The target is AcoP from Acidithiobacillus ferrooxidans.

Target sequence: MSYYHHHHHHLESTSLYKKAGSNPSGQVINGVHHYTIDEFNYYYKPDRMTWHVGEKVELTIDNRSQSAPPIAHQFSIGRTLVSRDNGFPKSQAIAVGWKDNFFDGVPITSGGQTGPVPAFSVSLNGGQKYTFSFVVPNKPGKWEYGCFLQTGQHFMNGMHGILDILPAQGS

Starting minibinder: MILLKTEIYEIEVDGRFVTITQTIFKAEDADPDDVFSRVDVIVDVNAGGRPPTADTVKEAYEIASKKTGVPADELKVTHKV

All structures and outcomes below come from computer prediction, and none has been confirmed by experiment.

## Round 1: Positions 19 and 49

T19E+G49N is predicted to bind worse than the starting design, our current lead. Binder T19 hydrogen-bonds to target N125, whereas the longer glutamate bonds to the backbone of target A72. The binder's new N49 also loses glycine's backbone bond to target S121. Either change could be responsible.

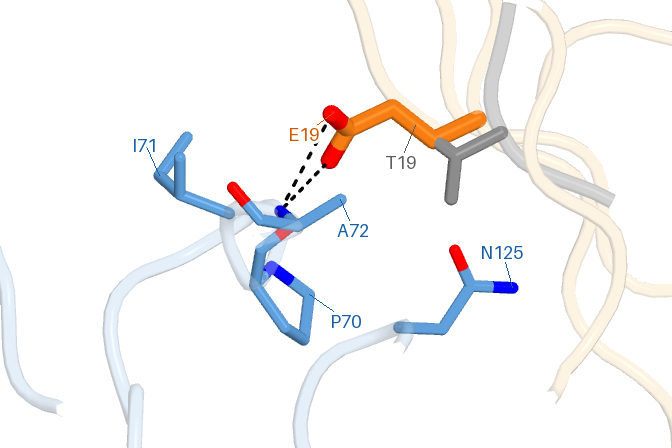
T19E near target I71, A72 and N125, with the old side chain gray, the new one orange and target residues blue. These views use one predicted model apiece and draw its polar contacts as dashes; the text follows the consensus of the predictions, so the two can differ.

## Round 2: Positions 36, 51, 61 and 67

F36T+P51L+Y61F+K67L scores below the lead. Threonine gives up the aromatic packing against target F88, leucine only grazes target S123 where proline rested, and binder G49 loses its bond to S121. The two helix positions make no lasting contact with AcoP, before or after.

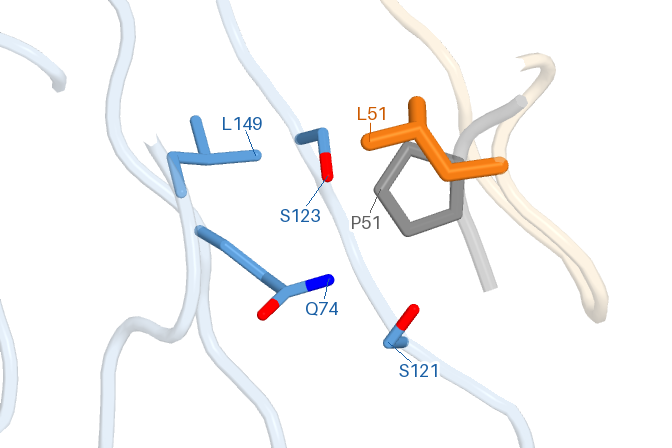
P51L beside target S123 and L149.

## Round 3: Positions 18, 42, 50 and 79

V18S+I42Y+R50V+H79R comes out far behind in the prediction, with no reliable placement on AcoP. In the lead, binder I42 nestles among target A72, S123, L124, N125 and L149. Tyrosine may be too bulky there, though the other substitutions could matter as much.

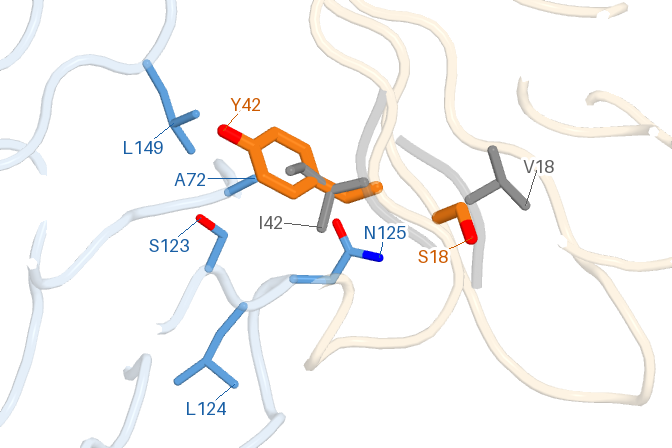
I42Y and V18S laid onto the lead's pose, near target A72, L124 and N125.

## Round 4: Positions 8, 17, 46 and 79

With I8T+F17K+N46P+H79F, the modelled interface deteriorates sharply and the binding mode becomes uncertain. Binder N46 normally pairs its backbone with target S123. Proline lacks an amide hydrogen and suits strands poorly, making it a plausible culprit. Binder I8 and H79, both against target P69, change too.

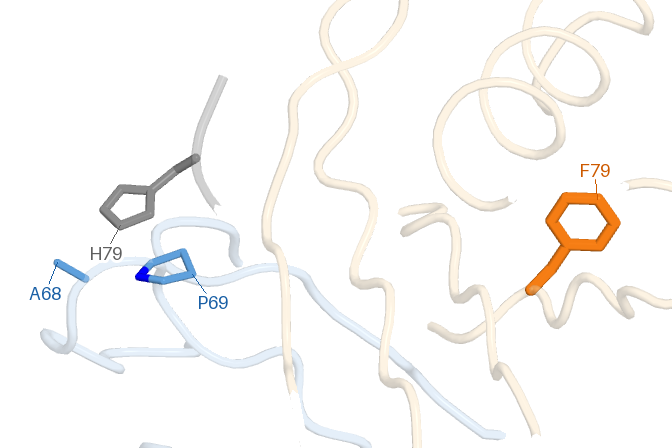
H79F laid onto the lead's pose, beside target A68 and P69.

## Round 5: Positions 25 and 42

F25L+I42M scores about level with the lead, which stays. Binder L25 keeps target T151 and Q153 but loses I94. Binder M42 keeps S123 and L124 but drops the other contacts, including the N125 backbone bond. Both positions seem to tolerate some hydrophobic alternatives.

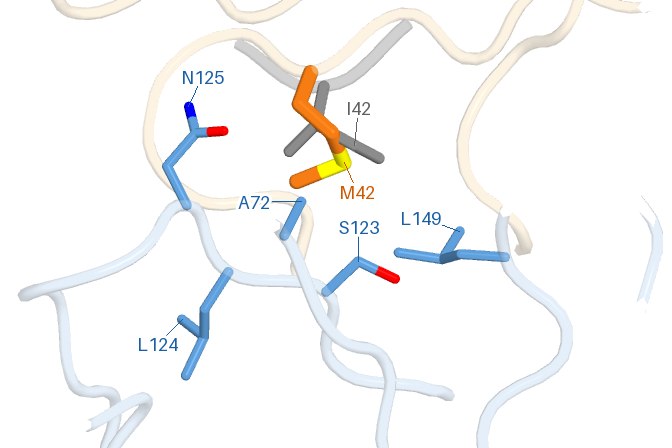
I42M among target A72, S123, L124, N125 and L149.

## Round 6: Positions 1, 6, 25 and 27

M1F+T6V+F25M+A27V leaves predicted binding essentially unchanged and is not kept. On the binder, F1 loses target F88, M25 retains only T151, V6 still meets Q150, and V27 remains peripheral. Binder F36 picks up target I94, perhaps offsetting the losses.

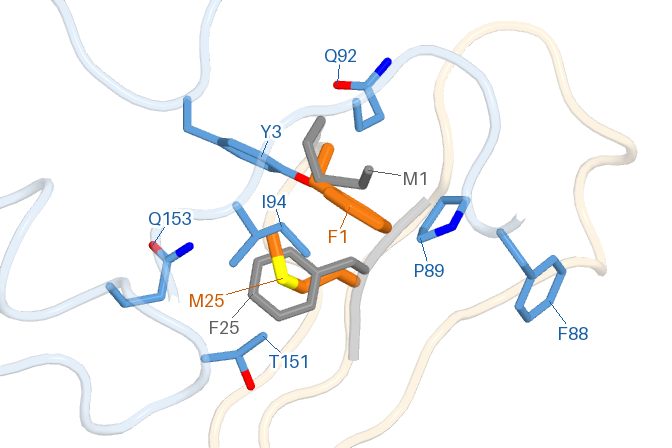
M1F and F25M near target F88, Q92, I94 and T151.

## Round 7: Positions 18 and 38

V18N+R38W is predicted to bind much worse, and no dependable pose emerges. Binder R38 lies against target T151, where a rigid indole may fit less well than a flexible, charged chain. Binder V18 hardly contacts AcoP, but asparagine could destabilize its strand.

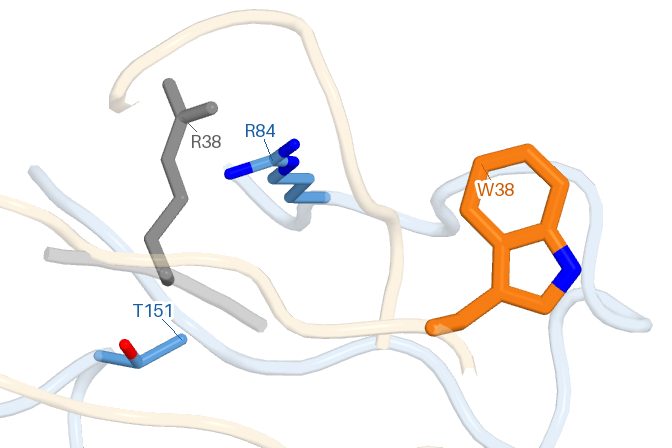
R38W laid onto the lead's pose, near target R84 and T151.

## Round 8: Positions 42 and 48

I42Q+G48I scores far below the lead, without a trustworthy pose. Glutamine puts a polar group into binder I42's partly hydrophobic site. Binder G48 pairs its backbone with target S121, and a branched side chain might prevent the loop shape this requires.

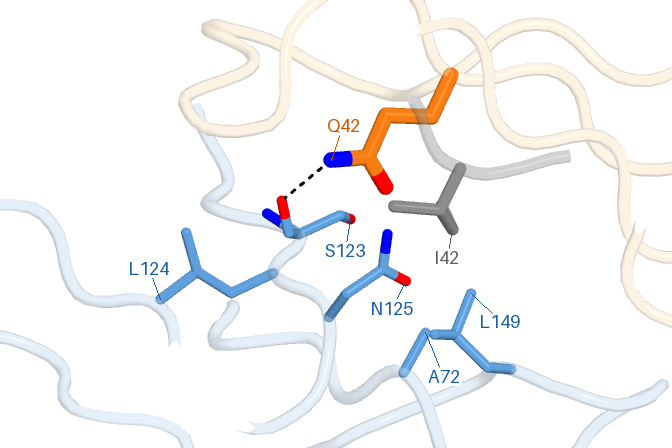
I42Q near target A72, L124 and L149.

## Round 9: Positions 38 and 43

For R38K+V43T, the modelled interface deteriorates severely, leaving the binder's placement unclear. Lysine keeps the charge beside target T151, and threonine keeps valine's shape at a position that only brushes target N125. The contacts don't explain so large a drop from such conservative substitutions.

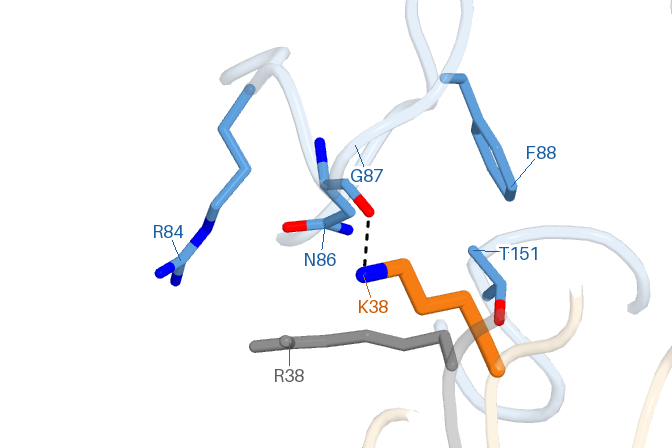
R38K near target N86, F88 and T151.

## Round 10: Positions 43 and 51

V43Q+P51Y falls far behind in the prediction and has no convincing pose. Tyrosine replaces the compact proline resting on target S123. Binder V43 has now twice been made polar in poorly scoring variants, so it may support the binder's fold, though it is never changed alone.

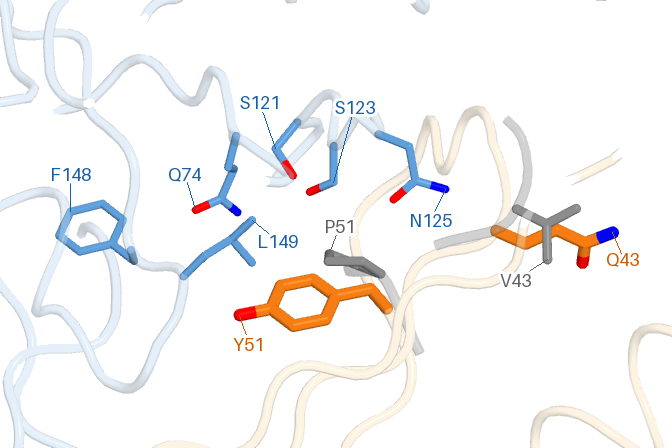
P51Y and V43Q near target S121, S123, N125 and L149.

## Round 11: Positions 21, 29, 40 and 44

T21G+D29A+D40R+D44S is predicted to bind far worse, with no settled binding mode. Binder D40 hydrogen-bonds to the backbone of target Q150, and arginine reverses its charge. The variant also strips the side chains that pack on target Q150 (binder T21) and bond to Q92 (binder D29), so blame cannot be assigned.

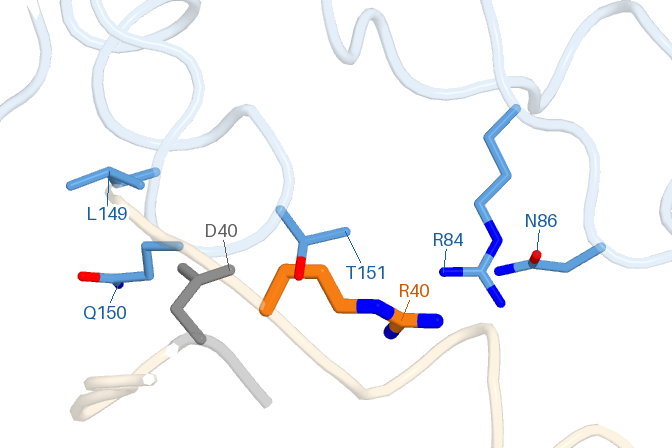
D40R laid onto the lead's pose, near target L149, Q150 and T151.

## Round 12: Positions 29 and 36

D29F+F36E scores well below the lead, and the complex cannot be placed reliably. Phenylalanine cannot reproduce aspartate's hydrogen bond to target Q92, while glutamate puts a charge where a ring met target F88. As in round 2, losing that ring accompanies a drop.

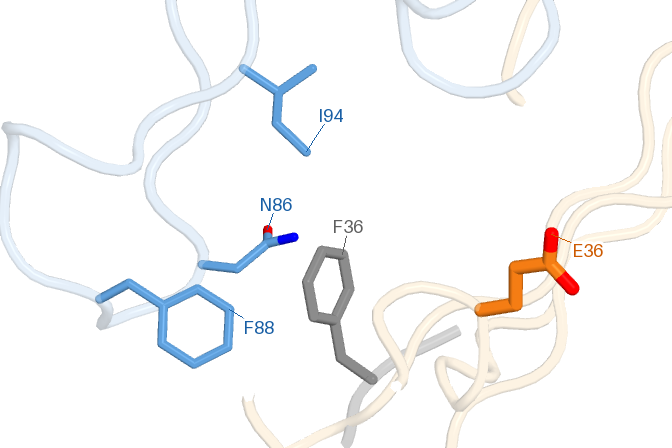
F36E laid onto the lead's pose, near target N86, F88 and I94.

## Round 13: Positions 31, 40, 42 and 51

D31S+D40E+I42V+P51L is predicted to bind better and becomes the current lead. One carbon longer than aspartate, binder E40 bonds to the backbone of target T151 as well as Q150, and packs on L149 and Q150. The smaller binder V42 touches fewer residues but keeps its backbone bond to target N125.

Binder S31 stays clear of AcoP, and L51 makes only glancing contact, as in round 2. The extra reach of E40 is an attractive explanation, but it is not tested separately.

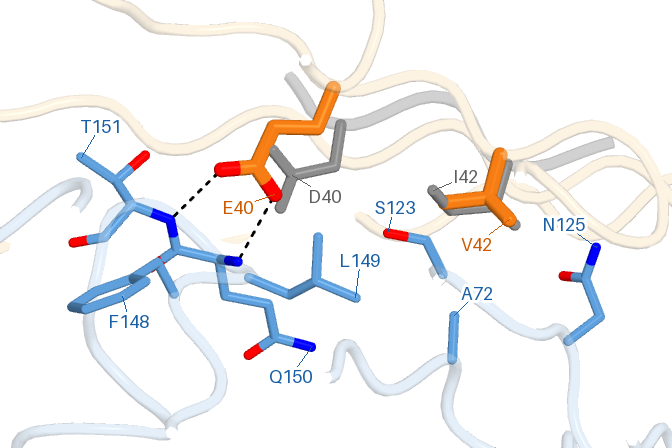
I42V and D40E near target S123, N125, L149, Q150 and T151.

## Round 14: Positions 40 and 45

E40N+V45L comes out far behind the new lead in the prediction, with no credible pose. Asparagine is shorter and neutral, so it may miss the backbone of target Q150 and T151. Leucine may also crowd the spot where binder V45 meets target L124, Q128 and Y130.

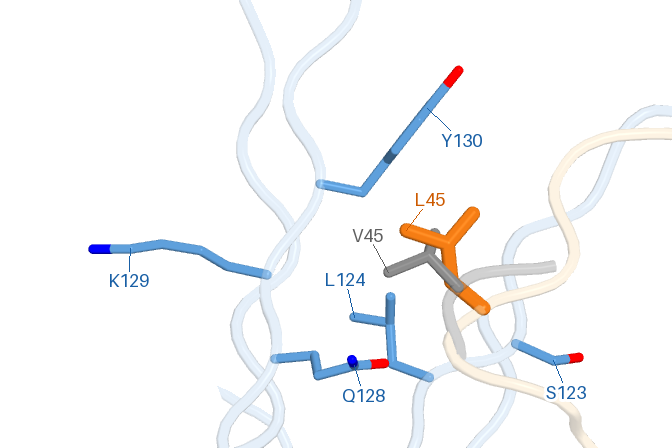
V45L near target L124, Q128 and Y130.

## Round 15: Positions 17, 36, 40 and 47

With F17M+F36P+E40I+A47S, the modelled interface deteriorates drastically and the pose is unresolved. Isoleucine cannot make glutamate's hydrogen bonds, and proline removes the ring against target F88 while probably disturbing the strand. The binder's contacts with target N125 (from F17) and Y130 (from A47) could suffer too.

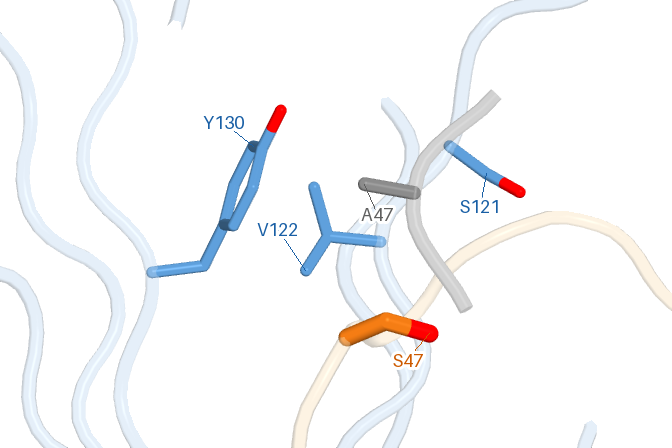
A47S laid onto the lead's pose, near target S121, V122 and Y130.

## Round 16: Positions 3 and 10

L3F+E10K scores above the current lead and replaces it. Where leucine packed only on target Q153, the broader phenylalanine also covers T151 and M156. Lysine keeps the contact with target P69 and adds a hydrogen bond to the P70 backbone. Either or both could supply the gain.

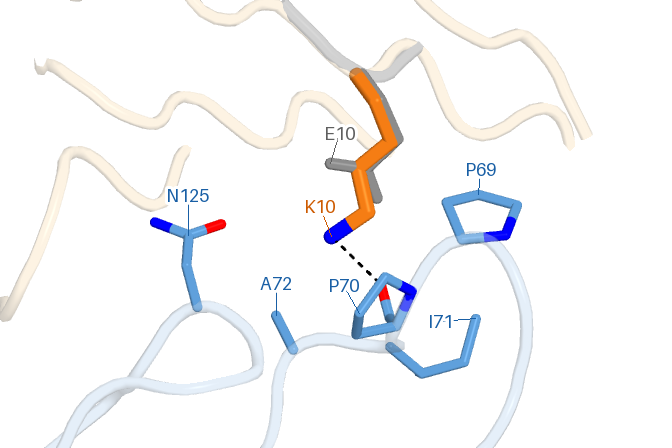
E10K beside target P69 and P70.

## Round 17: Positions 45 and 47

V45M+A47M is predicted to bind much worse. Binder M45 loses valine's packing on target L124, Q128 and Y130, while M47 merely skims Y130 where alanine sat against F120 and Y130. Larger side chains give less contact here, suggesting that this strand needs small ones to lie close.

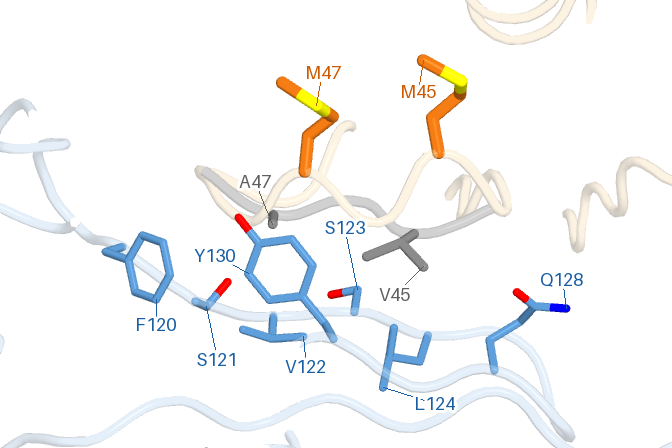
V45M and A47M near target F120, L124, Q128 and Y130.

## Round 18: Positions 10 and 44

K10H+D44Y comes out ahead in the prediction and is carried forward. Histidine still packs on target P69 but gives up the P70 bond, so that bond appears dispensable. Binder Y44 makes the same backbone bonds to target N125 as aspartate did. Binder R16 and F17 gain packing on target Q128 and P70, respectively, so the benefit may be indirect.

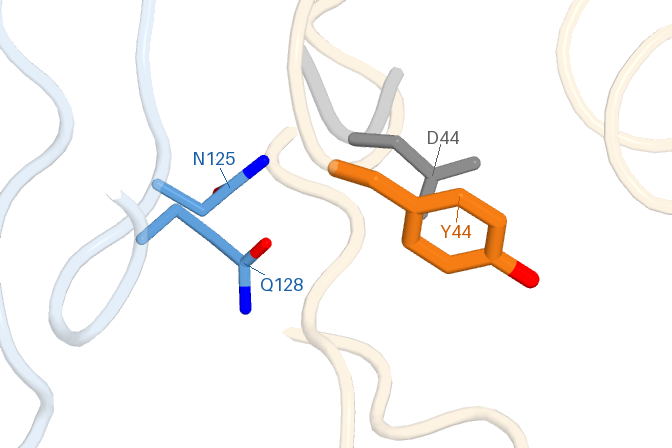
D44Y near target N125 and Q128.

## What the predictions favor

The best design combines L3F+E10H+D31S+D40E+I42V+D44Y+P51L. It scores far above the starting design, with a confidently modelled interface.

Final minibinder: MIFLKTEIYHIEVDGRFVTITQTIFKAEDASPDDVFSRVEVVVYVNAGGRLPTADTVKEAYEIASKKTGVPADELKVTHKV

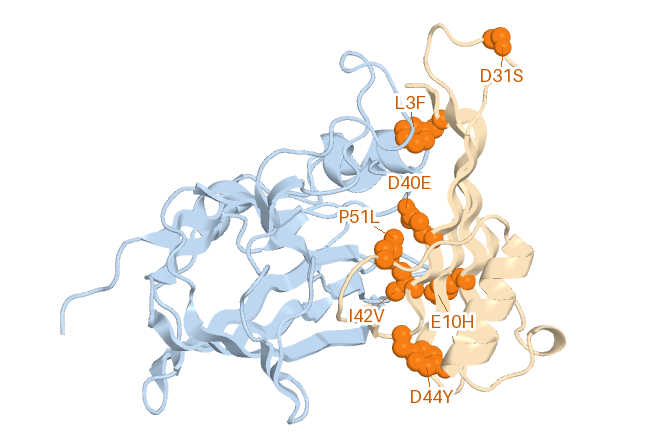
The final complex, with AcoP pale blue, the binder pale orange and side chains that differ from the start as orange spheres.

The predictions favor a binder whose backbone hydrogen-bonds along target S121, S123 and N125, here through binder positions 17, 42, 44, 46, 48 and 49. The side chains along this stretch are mostly compact: a modest hydrophobic residue at binder 42, valine and alanine at 45 and 47 against target Y130, and glycines at 48 and 49.

Elsewhere, the best model uses glutamate at binder 40 to reach the backbone of target Q150 and T151, with R38 alongside and T19 bonding to target N125. Binder F36 and F25 cover target F88, F3 extends to M156, and H10 and H79 rest on P69. Binder 25 also tolerates leucine or methionine.

The predictions argue against enlarging binder 45 and 47, putting proline into the contacting strands, removing the ring at 36, making 18 or 43 polar, and replacing R38 or the acid at 40. Every substitution was tested in combination, so these preferences for individual positions remain inferences.